User: The target is an MliC family protein from Sphingomonas daechungensis.

Target sequence: MKSTGCILLSVVCIASVGCETAPPPPPAARTVHFTCENGPPLTVVFEGDTATVTPDGGQAIVLPQAPSGSGFSYMTPQNSLRGKGNDVTWTVGRMVPIQCTVAG

Starting minibinder: GLDDYSDEELEAAFDKIVEKAFEKYDADDMSDFLRKSAGFIQKELLKLLAEIGGDDDAEYMKLWNRFHDYMEDRFEEKKAAA

Expert: All structures and binding outcomes here are computed predictions, not measurements.

User: The binder's M61 rests against target M75, Q78, N79, S80, T91 and G93, while its E72 bonds with target S70, R82 and K84. Would M61Y+E72D strengthen binding?

Expert: No, predicted binding weakens sharply, with no reliable placement on the target. Tyrosine may crowd the site, or aspartate may fall short of its partners.

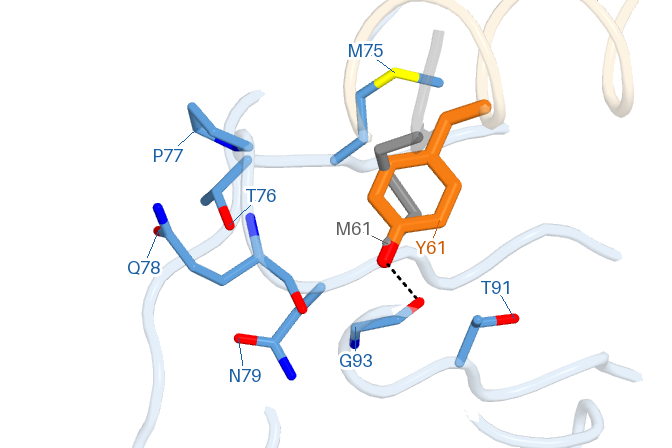
M61Y near target M75, Q78 and T91, with the old side chain gray, the new one orange and target residues blue. Here and below, any dashes link polar atoms that lie close in one sampled model; the discussion ignores those that don't recur across predictions.

User: The binder's H68 touches and hydrogen-bonds to target R82. Which way does binding move with H68Y?

Expert: Steeply upward, in the prediction. Y68 lies against R82 without the hydrogen bond. Binder W64 gains target T89 and binder N65 gains a backbone hydrogen bond with R82, though E72 loses target K84. The larger ring probably gives the arginine a better surface. H68Y enters the working design.

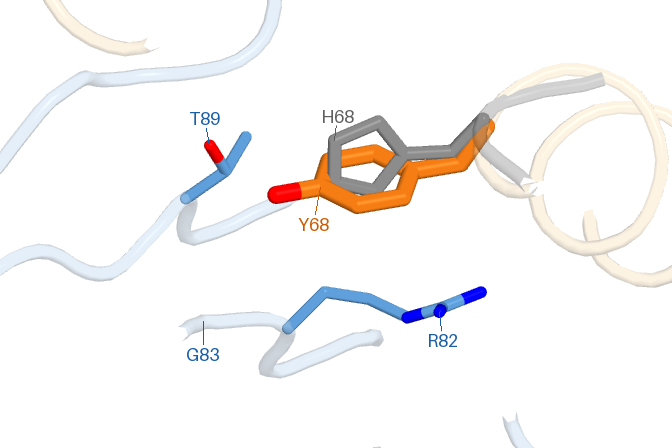
H68Y beside target R82, G83 and T89.

User: Binder L34 contacts target Q99. What happens if I introduce L34F?

Expert: Predicted binding decreases, so L34 stays. F34 only grazes target T89 and Q99, suggesting that the rigid ring fits poorly.

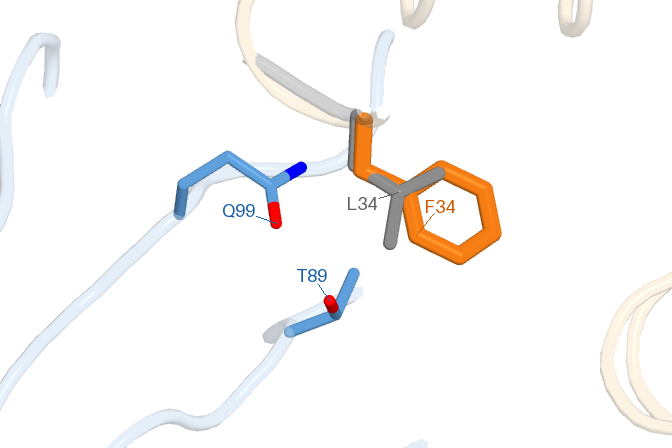
L34F near target T89 and Q99.

User: Binder D57 forms a salt bridge with target R94, and Y68 leans on target R82. What does D57V+Y68K do to affinity?

Expert: It greatly reduces predicted affinity, leaving no credible bound arrangement. Valine cannot keep the salt bridge, and lysine puts positive charge beside an arginine. Either could be responsible.

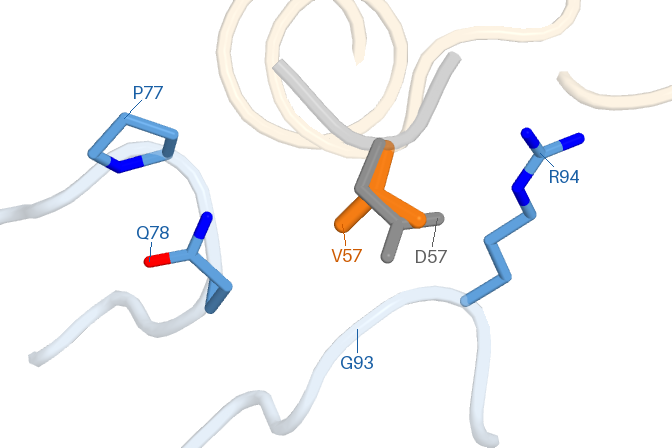
D57V overlaid on the earlier pose, near target P77, Q78 and R94.

User: Binder L34 meets target Q99, and Y60 meets target G93 and R94. Would L34E+Y60W make binding stronger?

Expert: No, it is expected to be much weaker, despite new hydrogen bonds from E34 to target T89 and from W60 to target G93's backbone. Binder W64 loses T89. The new bonds may not repay that disturbed packing or the cost of shielding a charge from water.

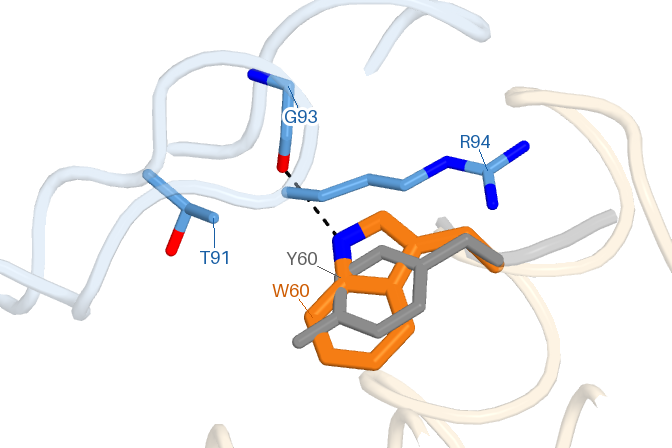
Y60W beside target T91, G93 and R94.

User: Binder R35 pairs with target E37 and touches target Q99, while Y68 covers target R82. Where does binding go with R35Y+Y68Q?

Expert: Far downward in the model, which finds no dependable docking. Losing a charge pair, the ring against R82, or both could explain it.

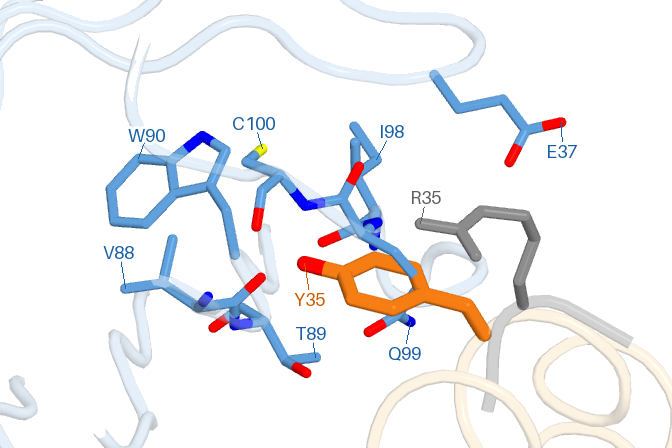
R35Y overlaid on the earlier pose, near target E37 and Q99.

User: Suppose I introduce R35N+L46W, changing that same partner of target E37 and a leucine resting on target R94. What happens?

Expert: Predicted binding drops steeply, and the binder's position becomes uncertain. The salt bridge is again a suspect, though tryptophan's bulk may also interfere.

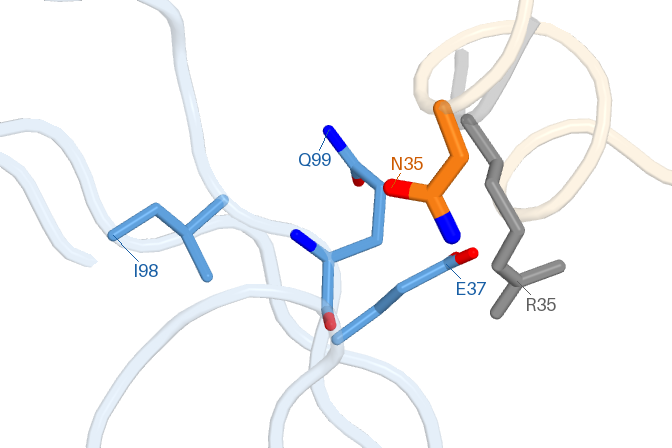
R35N overlaid on the earlier pose, near target E37, I98 and Q99.

User: Binder D69 bonds to target G69's backbone and forms a salt bridge with target R82. What does D69V do to affinity?

Expert: It reduces computed affinity. V69 hardly reaches R82, and binder N65 loses its backbone hydrogen bond there. The acid probably helps position the arginine for its neighbors.

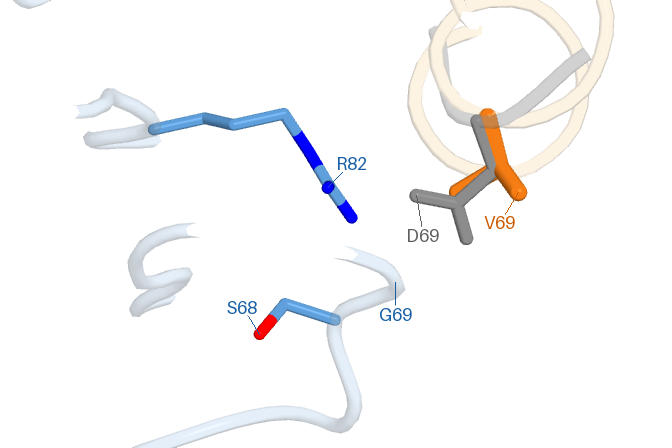
D69V near target S68, G69 and R82.

User: Binder L46 touches target R94, while W64 sits on target T89, T91 and P97, hydrogen-bonding to T91. Would L46E+W64S strengthen binding?

Expert: No, modelled binding weakens greatly. E46 gains a salt bridge with R94, but S64 makes no lasting contact. The binder shifts, losing packing against target D87, Q99 and E37. The large ring may be what keeps it seated, though this step does not isolate that.

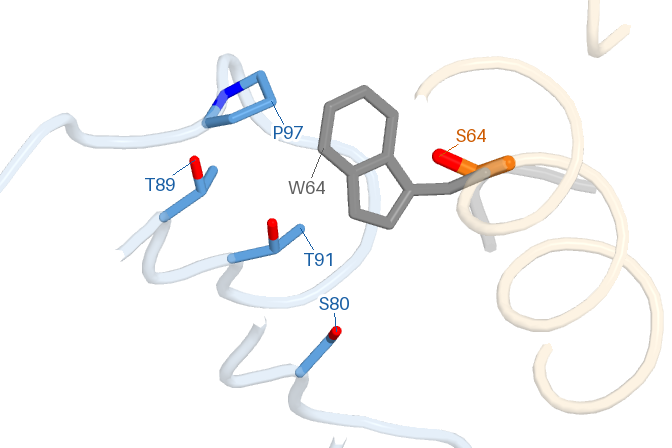
W64S near target T89, T91 and P97.

User: Binder L34 contacts target Q99, and D56, in a loop, skims target R94. Which way does binding move with L34I+D56S?

Expert: Upward, by prediction, so both join H68Y in the working design. Their contacts remain similar, while binder S31 gains a hydrogen bond to Q99. A subtle repacking may be responsible, but neither mutation can take sole credit.

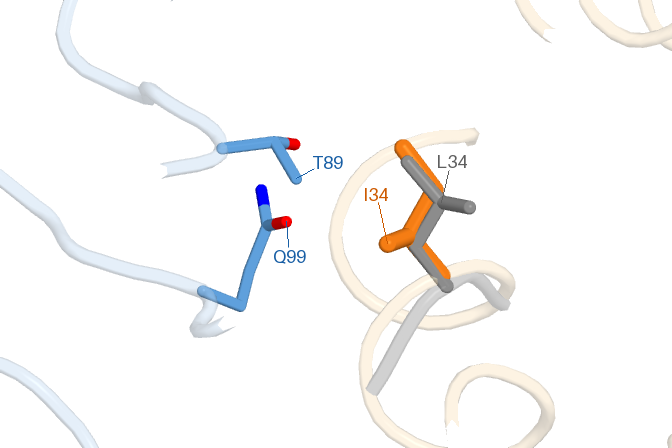
L34I beside target T89 and Q99.

User: Binder N65 touches target M75 and bonds with target S80 and R82, and Y68 also meets R82. What happens with N65D+Y68D?

Expert: Expected binding falls sharply, with no convincing complex. Acids might seem to suit an arginine, but these remove the ring and cluster negative charge near binder D69, which may outweigh any attraction.

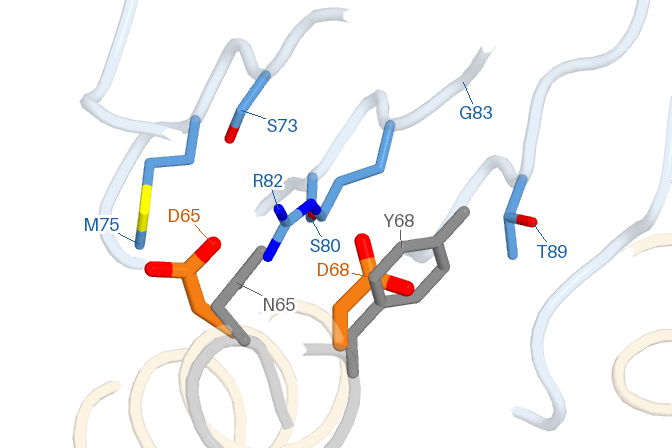
N65D+Y68D overlaid on the earlier pose, near target M75, S80 and R82.

User: Binder M61 nestles against target P77 through S80, T91 and G93, and D69 pairs with target R82. What does M61F+D69E do to affinity?

Expert: It lowers predicted affinity severely, and no trustworthy placement emerges. As with M61Y, a ring may fit worse than flexible methionine, but both steps include another mutation.

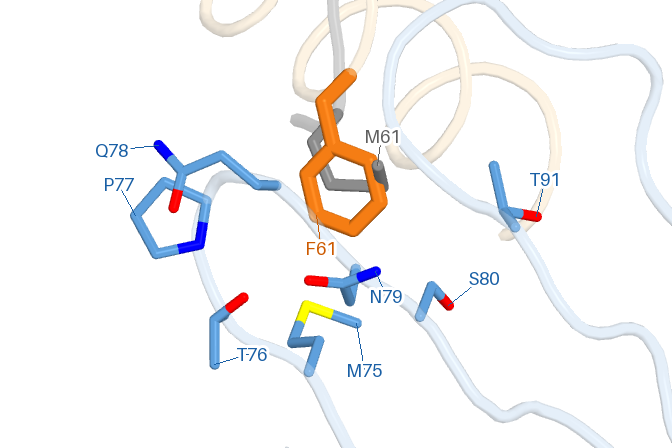
M61F near target M75, P77, S80 and T91.

User: Binder E72 now only brushes target S70 and K84. Would E72V strengthen binding?

Expert: No, predicted binding stays about the same, and E72 remains. V72 just grazes S70, so this position seems to contribute little.

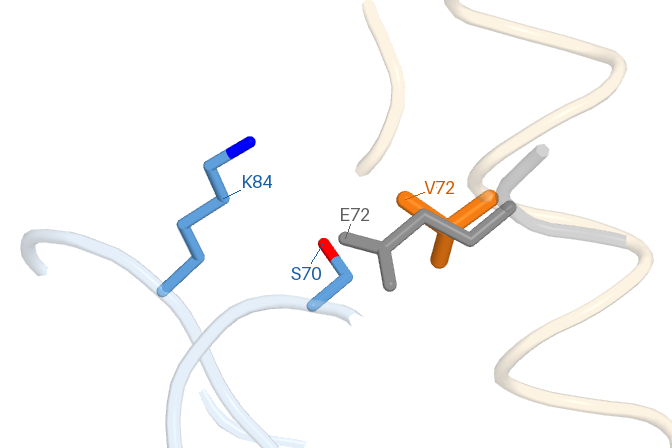
E72V near target S70 and K84.

User: Binder A38 touches target P97. Which way does A38R move binding?

Expert: The prediction stays essentially flat, so A38 is retained. R38 adds contact with target V96 and a hydrogen bond to P97's backbone, and binder N65 bonds to target S73. These contacts do not explain the lack of gain.

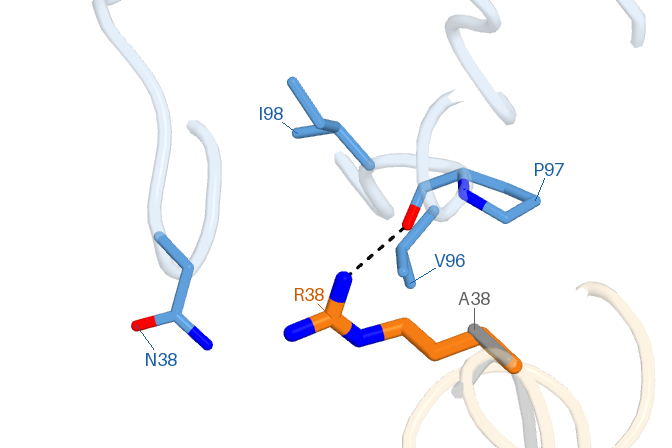
A38R beside target V96, P97 and I98.

User: Binder L49 scarcely reaches target R94, while N65 engages target M75, S80 and R82. What happens if I introduce L49F+N65H?

Expert: Predicted binding increases, and both enter the working design. F49 settles against R94. H65 keeps asparagine's partners, adding packing against S80 and R82 and a hydrogen bond to target S73. Fuller coverage of the two arginines may outweigh the losses: binder D55's backbone bond to R94 and M61's contact with target T91.

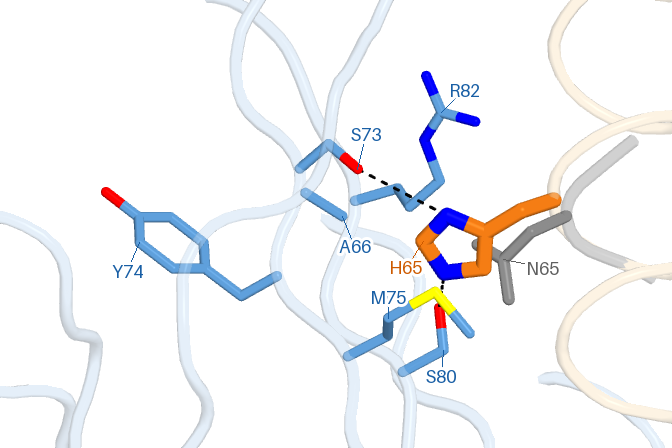
N65H among target S73, M75, S80 and R82.

User: Binder A58 rests on target P77, and H65 has the contacts just described. What does A58M+H65N do to affinity?

Expert: It leaves computed affinity about level, and the working design stands. M58 still meets P77, and N65 bonds with target P67, S73 and R82. Binder D57 and D69 gain contacts while Y60 and M61 lose some. These may cancel, and histidine appears dispensable in this combination.

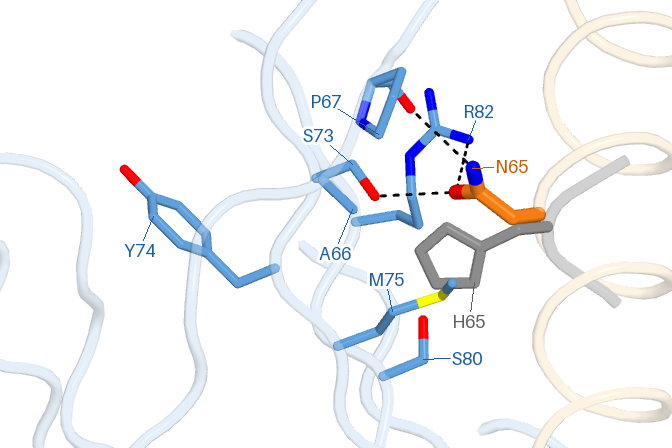
H65N near target P67, S73, M75 and R82.

User: Binder M61 lies against target M75, Q78 through S80 and G93, while binder E76 has no stable contact. Would M61K+E76H strengthen binding?

Expert: No, it is predicted to weaken drastically, with no clear docking position. Burying lysine's charge in methionine's place is the likelier cause, although E76H is not tested separately.

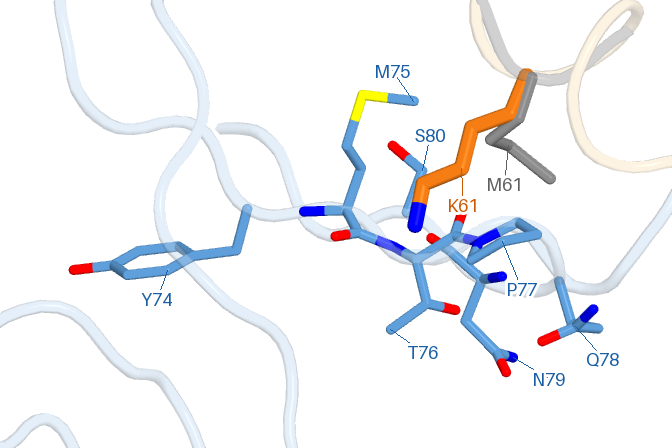
M61K overlaid on the earlier pose, near target M75, Q78, N79 and S80.

User: Binder Q42 hydrogen-bonds to target R94's backbone and touches target M95 through P97, while A58 meets target P77. Where does binding go with Q42M+A58E?

Expert: Far downward, according to the prediction. M42 keeps target V96 and P97, and E58 keeps P77, but the hydrogen bond disappears. Binder Y60 and W64 also lose packing against target G93 and T91, respectively. Glutamine may pin this target loop, though the added acid could hurt too.

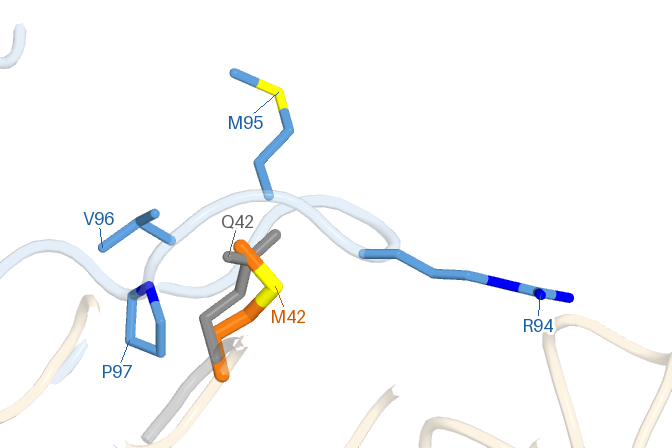
Q42M beside target R94, M95, V96 and P97.

User: Which design comes out best, and what does this target want?

Expert: The best carries L34I+L49F+D56S+N65H+H68Y and is predicted to bind far better than the start, with a confidently modelled interface.

Final sequence: GLDDYSDEELEAAFDKIVEKAFEKYDADDMSDFIRKSAGFIQKELLKLFAEIGGDSDAEYMKLWHRFYDYMEDRFEEKKAAA

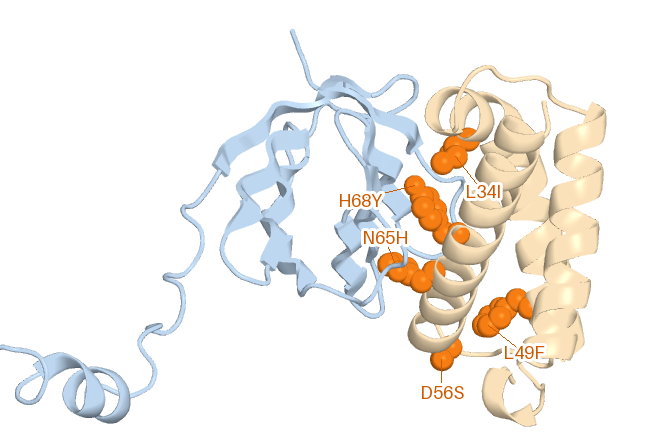
The final complex, with the target pale blue, the binder pale orange and side chains that differ from the start as orange spheres.

The predictions favor surrounding the target's R82 and R94 with packing side chains and a nearby acid. R82 takes binder Y68, the clearest single gain, along with D69 and histidine or possibly asparagine at 65. R94 takes binder L46, F49, Y60 and D57.

On the binder's third helix, they also favor flexible, uncharged M61 and bulky W64 against the target's strands. On its second helix, they favor aliphatic I34 by target Q99, positive R35 opposite target E37, and Q42 bonding to the target backbone. Many of these preferences are inferred from paired mutations.

They disfavor phenylalanine at binder position 34 and valine at 69 and, less certainly, rings or charge at 61, a small residue at 64, and loss of the ring at 68. A38R and E72V offer no predicted benefit, and added polar bonds do not appear to make up for lost packing.